# Mutations in a nanobody designed against a Bacteriovoracales 4,5-dioxygenase

Target, a 4,5-dioxygenase from Bacteriovoracales (possibly a single domain): MKIKYYHFHLYYDPQNINVATKVSEKLSSIFDLEIGRLWNKPVGPHPVGSCQVTVPVELFEKVAAWFLENRNGIDIFIHPITGDNIADHRDYIMWIGKSYKLHTNFFT

Starting nanobody, numbered sequentially along the chain: QVQLQESGGGLVQAGGSLRLSCAVSGITSGKLIMYWYRQAPGKQRELVAIITRRGRILYADSAKGRFTISRDNTKNTVYLQMDNLKPEDTAVYYCNAFKKRDRYWGQGTQVTVSS

Computed backbone of the complex, before any changes:
Amino acid sequence: MKIKYYHFHLYYDPQNINVATKVSEKLSSIFDLEIGRLWNKPVGPHPVGSCQVTVPVELFEKVAAWFLENRNGIDIFIHPITGDNIADHRDYIMWIGKSYKLHTNFFT
Amino acid sequence: QVQLQESGGGLVQAGGSLRLSCAVSGITSGKLIMYWYRQAPGKQRELVAIITRRGRILYADSAKGRFTISRDNTKNTVYLQMDNLKPEDTAVYYCNAFKKRDRYWGQGTQVTVSS
Repeated sequence: MKIKYYHFHLYYDPQNINVATKVSEKLSSIFDLEIGRLWNKPVGPHPVGSCQVTVPVELFEKVAAWFLENRNGIDIFIHPITGDNIADHRDYIMWIGKSYKLHTNFFT
Repeated sequence: QVQLQESGGGLVQAGGSLRLSCAVSGITSGKLIMYWYRQAPGKQRELVAIITRRGRILYADSAKGRFTISRDNTKNTVYLQMDNLKPEDTAVYYCNAFKKRDRYWGQGTQVTVSS
């Protein structure tokens, strides 16, 4: 198994999208990362509103540590990208804050 | 100059416990973000745990509930308490730290879990 990069997903209820926006803006001011749209509804496997951040392997440790200190109550779902979507969302996952049940039948 | 030195590895029966230590020199450990990794033969090095400067902690799923990372600033040491050890926990365990742009590794300590 080889990790190509990681996805970090900010998870939030609609009431907290402004907090998530500020967290994503602060993140982008520190790291040169690809940060996706802030969705205000579930999409794909994600059970709540979410924002995807793509993190290169060499930045994983720094970005993870940054979120531990700076997530401001936003929950973070972390998984690698290896080419096996099911395993990447089931077996190699990490959570900062509350964990959620994913809509994993999306991958089947 | 920052240096990391692991100790506490060894041979242990399944179900047993070990406590790994990562002695830090050249800086107060509270100024470092500290990481534990492990690598089994023929496998990728994998994250086990992170402890931030302010003491916030992340565990890999494989370690959650069985392993505990902690820091003792008076001894300038970071620990990994490993409980309910299983044969699949057999690996070389490394501590790692960042200071700004620089990454520091220890030499590694072998943990072997027999049935």

All structures and outcomes below are computed predictions that, however plausible, have not been checked by experiment.

1. T52I, R54K and R56L together caused a large predicted loss relative to the starting nanobody. In CDR2, Thr52 had hydrogen-bonded to target Glu69, while Arg54 and Arg56 had formed salt bridges with it. The variant could not be placed reliably, possibly because isoleucine and leucine offered that carboxylate no polar partner. It was dropped, as was every later variant that failed to improve on the best design so far.

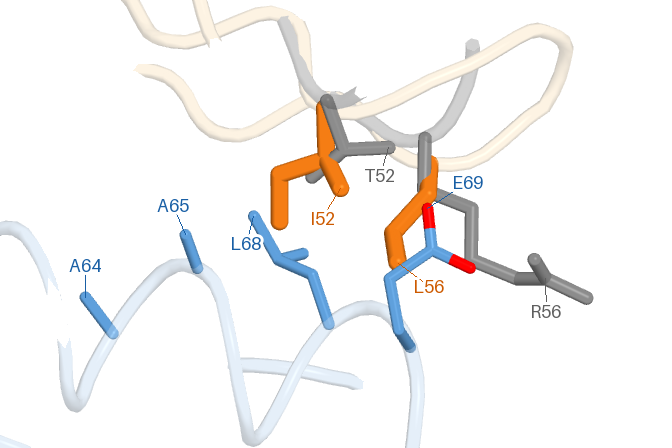
T52I and R56L overlaid on the earlier pose near target Leu68 and Glu69, with old side chains gray, new ones orange and target residues blue. Only one of the repeated predictions is pictured each time, with dashes for its possible hydrogen bonds; the discussion ignores those that don't recur across predictions.

2. N96L produced a large predicted gain and was carried forward. Asn96 in CDR3 had made no consistent target contact, whereas leucine packed against target Glu61, probably exploiting the nonpolar stem of that side chain. Nanobody Gln44 also reached target Lys2 and Ile3, and nanobody Leu58 reached target Ile96, although the salt bridge from Arg56 to target Glu69 disappeared.

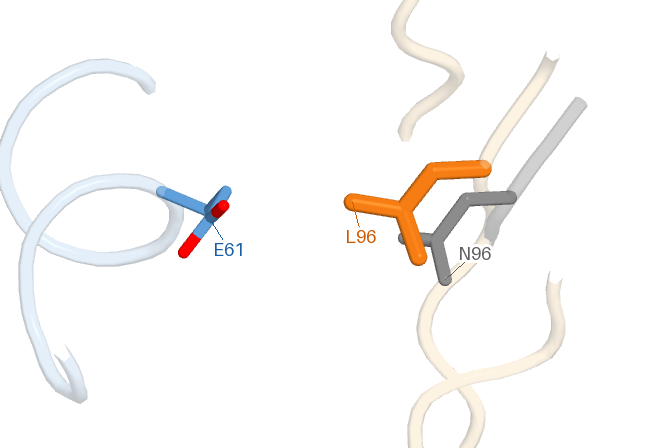
N96L beside target Glu61.

3. With I57F, predicted binding was weaker. Both side chains at this CDR2 position only grazed target Leu68, so the ring added no useful contact. Nanobody Thr52 stopped packing against target Ala65, suggesting that the extra bulk disturbed the loop.

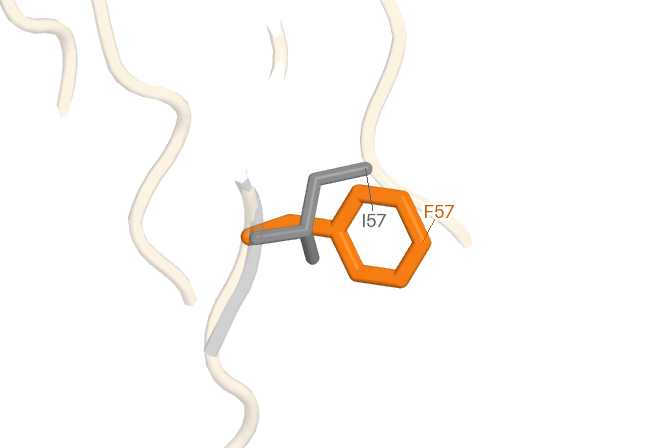
I57F, with no target residue near enough to be drawn.

4. The combination of Y35F, R53S and L58W ranked better and became the best design so far. In CDR2, Trp58 kept leucine's packing against target Leu68, Met94 and Ile96 and added a hydrogen bond to the backbone of target Trp95. Phe35 in CDR1 still packed against target Glu61, without tyrosine's hydrogen bond to its backbone. Ser53 brushed target Glu69, where arginine had made no lasting contact. The backbones of nanobody Arg54 and Lys100 gained hydrogen bonds to target Glu69 and Lys62, respectively, while Gln44 withdrew from target Lys2 and Ile3. This variant alone could not apportion the gain.

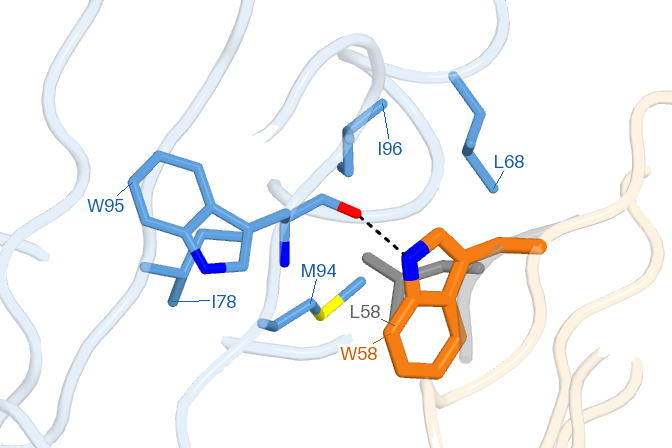
L58W among target Leu68, Ile78, Met94, Trp95 and Ile96.

5. S53D with F98W was predicted to be damaging. Asp53 brought a negative charge close to target Glu69, and the backbone hydrogen bond from nanobody Arg54 to that residue was lost. In CDR3, Trp98 packed against target Glu61 and Lys62 as phenylalanine had. Repulsion was a plausible cause, but the larger ring may also have contributed.

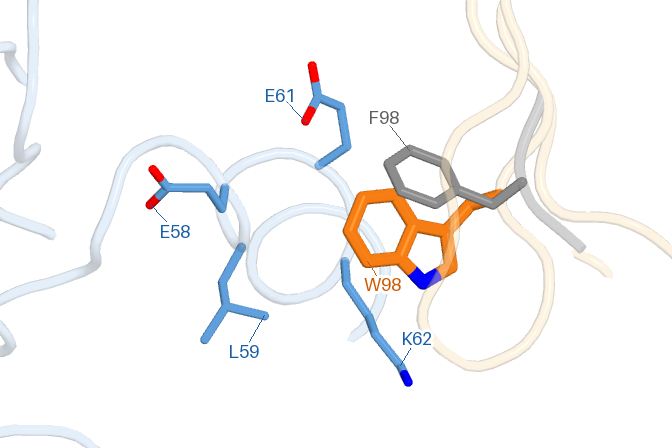
F98W near target Glu58, Leu59, Glu61 and Lys62.

6. F35A ranked far worse. Alanine did not maintain the ring's packing against target Glu61, and the nanobody adopted a different pose. A large side chain here appeared to help set its orientation.

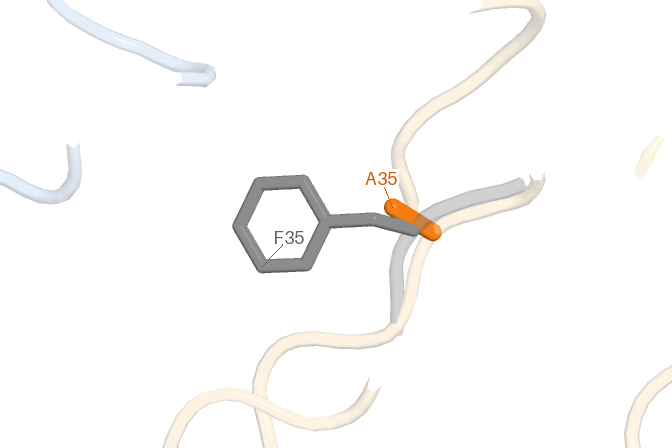
F35A, with the old nanobody overlaid on the new pose and no target residue close enough to be drawn.

7. R101Q gave a predicted loss. Arginine and glutamine at this CDR3 position both made only marginal contact with target Lys62, so the contacts did not explain the result. Simply removing a positive charge near that lysine brought no benefit.

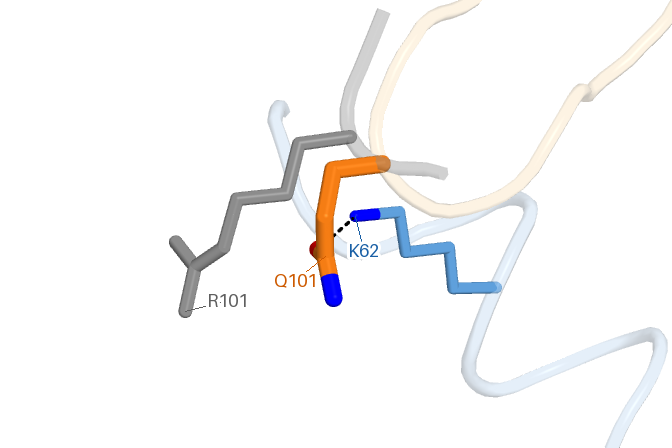
R101Q beside target Lys62.

8. Predicted binding was much weaker with F98Y and K100P. Tyr98 preserved the packing against target Glu61 and Lys62, but Pro100 lost the backbone hydrogen bond that Lys100 had made to the latter. Nanobody Arg103 gained packing against target Glu61, while Arg54 lost its backbone hydrogen bond to target Glu69. Proline may have constrained CDR3 unfavorably, although the added hydroxyl at position 98 could not be ruled out.

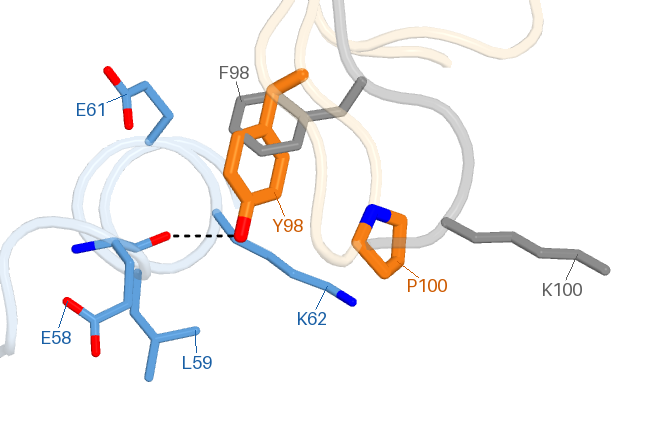
F98Y and K100P near target Glu58, Leu59, Glu61 and Lys62.

9. F98L with R101E was predicted to be advantageous, and both mutations were carried forward. Glu101 formed a salt bridge with target Lys62, which arginine had only skirted. Leu98 maintained the packing against target Glu61 and Lys62 without a ring. The new charge pair was a plausible source of the gain, though it was not tested alone. The backbone hydrogen bond from nanobody Lys100 to target Lys62 disappeared and so seemed dispensable.

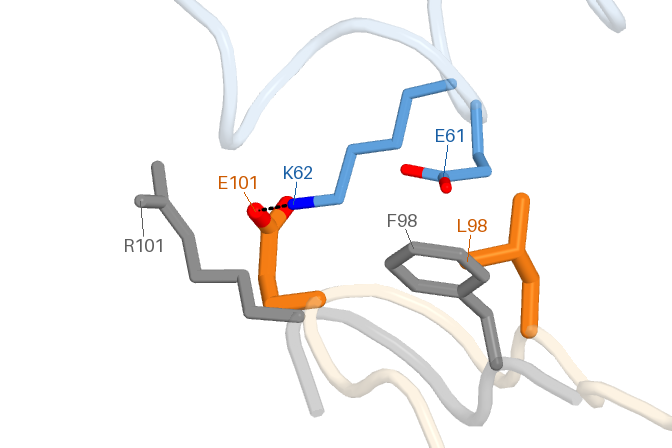
F98L and R101E beside target Glu61 and Lys62.

10. F35E and L98Y led to a large predicted loss, with no dependable pose. Phe35 and Leu98 had both packed against target Glu61. Glutamate at position 35 would probably have replaced nonpolar packing with repulsion, and tyrosine at 98 may have added crowding.

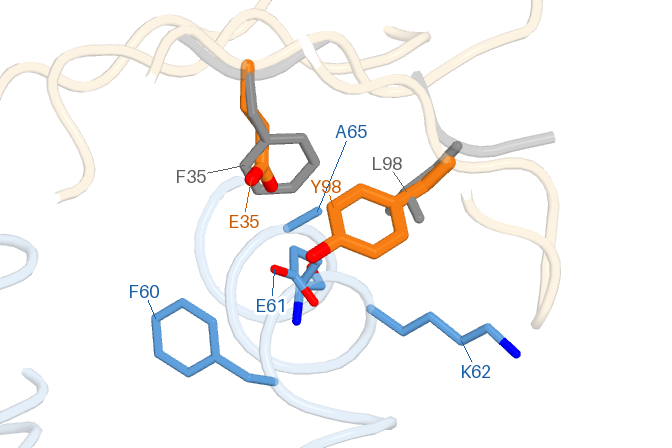
F35E and L98Y overlaid on the earlier pose near target Phe60, Glu61, Lys62 and Ala65.

11. R54K was predicted to be tolerated, ranking about level with the best design so far, so arginine stayed. Lysine kept both the packing against target Glu69 and the backbone hydrogen bond to it, neither of which should require a guanidinium group. This pointed toward T52I or R56L as the problem in the first variant, although the background had since changed.

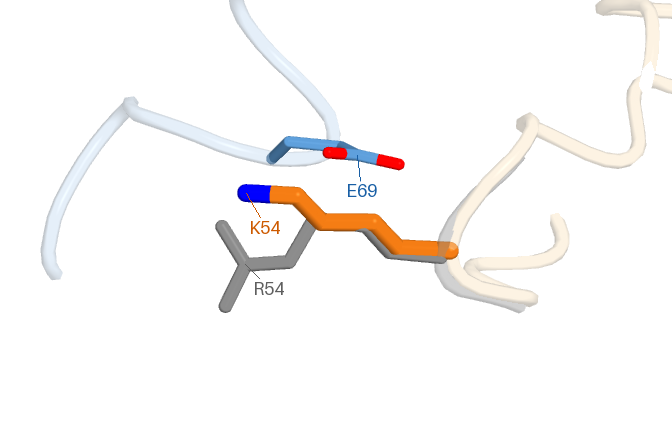
R54K beside target Glu69.

12. The variant carrying F35Y, E101I and R103L ranked far worse and could not be positioned with confidence. It removed the CDR3 charges that had paired Glu101 with target Lys62 and Arg103 with target Glu61. Because Tyr35 had been accommodated in earlier designs, the loss of these salt bridges was the likelier explanation.

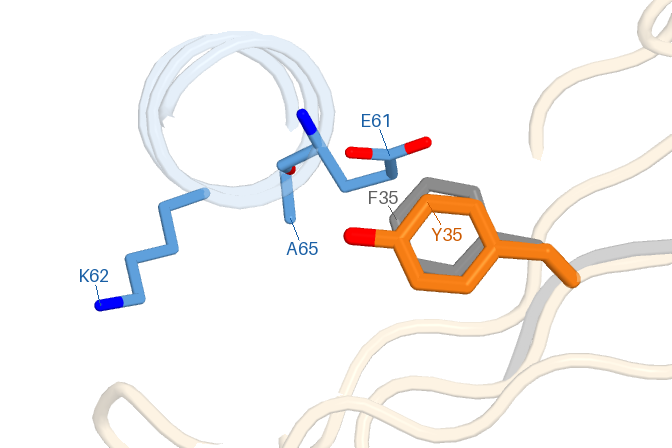
F35Y overlaid on the earlier pose near target Glu61, Lys62 and Ala65.

13. T52K with S53D was predicted to be severely damaging, and no reliable complex emerged. Thr52 had packed against target Leu68 and Glu69 and hydrogen-bonded to the latter. Lysine could in principle pair with glutamate but may have been too long for this site, while Asp53 would again have put like charges together.

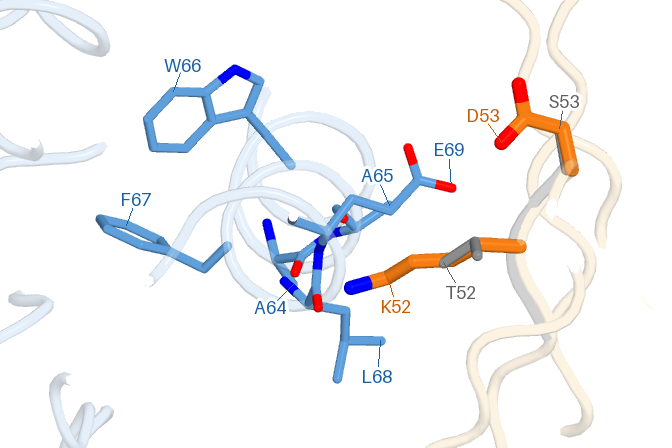
T52K and S53D overlaid on the earlier pose near target Ala64 through Glu69.

14. The reversion W58L weakened predicted binding. Leucine still packed against target Leu68, Met94 and Ile96 but could not hydrogen-bond to the backbone of target Trp95. Nanobody Gln44 traded its hydrogen bond to the backbone of target Met1 for packing against Lys2 and Ile3, and nanobody Arg56 regained its salt bridge with target Glu69. This single mutation supported a contribution from Trp58 to the fourth variant's gain, probably through its larger surface and indole NH.

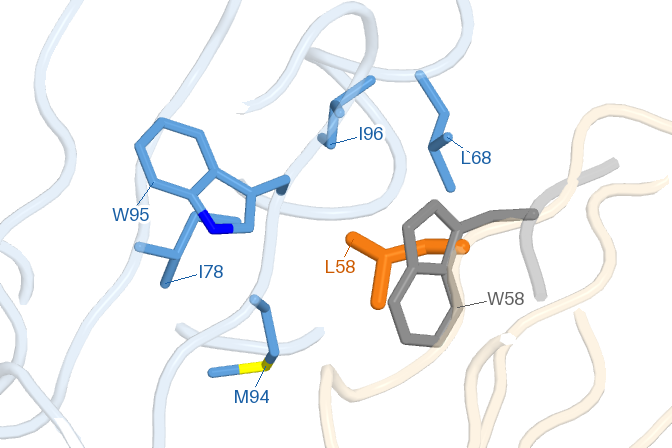
W58L among target Leu68, Ile78, Met94, Trp95 and Ile96.

15. R54Y and W58Y together ranked far worse, yielding no trustworthy pose. Tyrosine at 58 may have failed to reproduce tryptophan's fit and its hydrogen bond to target Trp95. At 54, a neutral ring replaced a flexible, positive side chain lying against target Glu69. Either mutation could have been responsible.

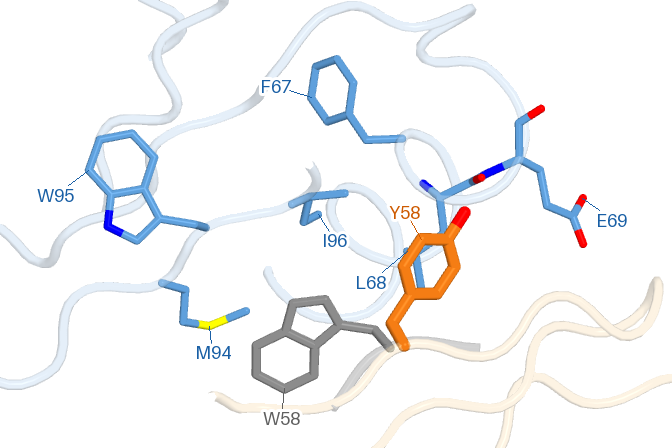
W58Y overlaid on the earlier pose near target Phe67, Leu68, Glu69, Met94, Trp95 and Ile96.

16. I50E caused a large predicted loss and left the pose uncertain. Ile50 in CDR2 had packed against target Leu68. A carboxylate pressed against this nonpolar surface would probably have shed water without finding a compensating partner.

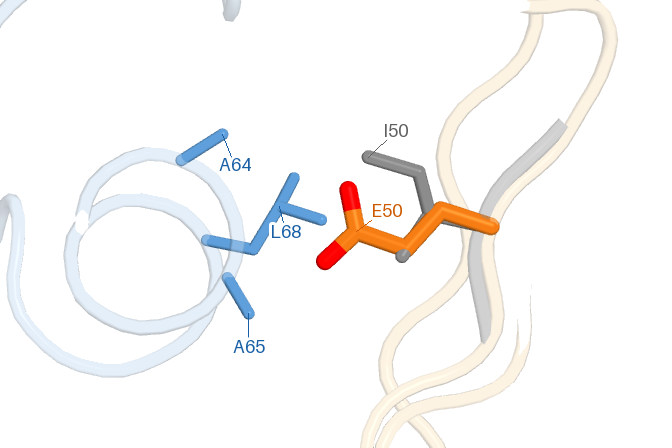
I50E overlaid on the earlier pose near target Ala64, Ala65 and Leu68.

17. With K31I and L96N, predicted binding was far weaker. Position 31 in CDR1 had no consistent target contact with either side chain. Asn96 lost leucine's packing against target Glu61, nanobody Tyr37 also stopped packing there, and the pose shifted. Given the large gain from N96L alone, its reversal was the likely cause.

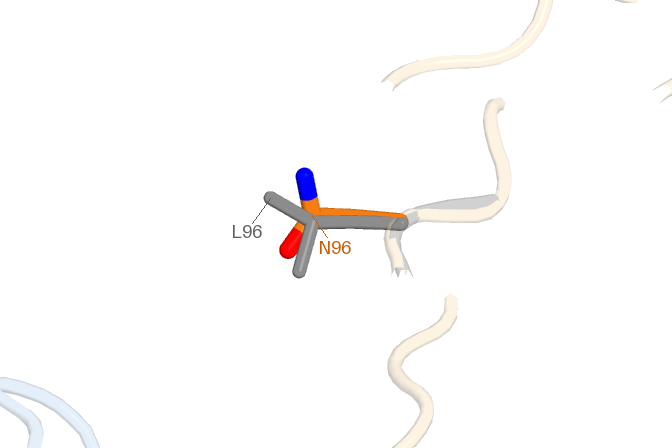
L96N, with the old nanobody overlaid on the new pose and no target residue close enough to be drawn.

The best design overall was the ninth variant, which carried Y35F, R53S, L58W, N96L, F98L and R101E. It ranked far better than the starting nanobody, and its interface was predicted with confidence.

Final nanobody: QVQLQESGGGLVQAGGSLRLSCAVSGITSGKLIMFWYRQAPGKQRELVAIITSRGRIWYADSAKGRFTISRDNTKNTVYLQMDNLKPEDTAVYYCLALKKEDRYWGQGTQVTVSS

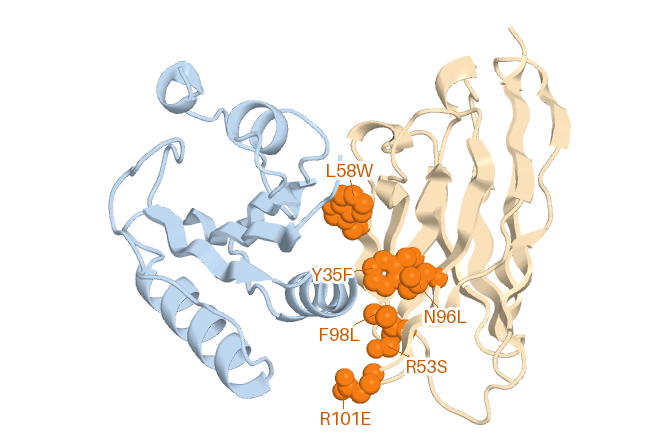
The final complex, with the target pale blue, the nanobody pale orange and side chains that differ from the start as orange spheres.

The predictions favored a binder that combined nonpolar packing with complementary charges along the target's helical surface. Target Glu61 was best served by nanobody Phe35, Leu96 and Leu98 packing against it, with Tyr37 providing a hydrogen bond and Arg103 a salt bridge. Leucine at 96 gave the clearest individual gain. Target Lys62 paired with an acidic side chain at nanobody position 101.

At target Leu68 and the neighboring strand (Met94 to Ile96), the predictions favored a hydrophobic residue at nanobody position 50 and tryptophan at 58, which both packed and hydrogen-bonded to the target backbone. Target Glu69 suited a small hydrogen-bonding residue at 52 and either arginine or lysine at 54. Nanobody Ile33, Gln44 and Leu47 completed the interface at target Ala65, Met1 and Phe60, respectively, but were never varied.

Single mutations argued against alanine at nanobody position 35, glutamate at 50, phenylalanine at 57 and glutamine at 101. With less certainty, because the mutations came in combinations, the predictions also disfavored acidic residues at 35 or 53, replacement of Thr52, tyrosine or tryptophan at 98, proline at 100 and removal of the charges at 101 and 103.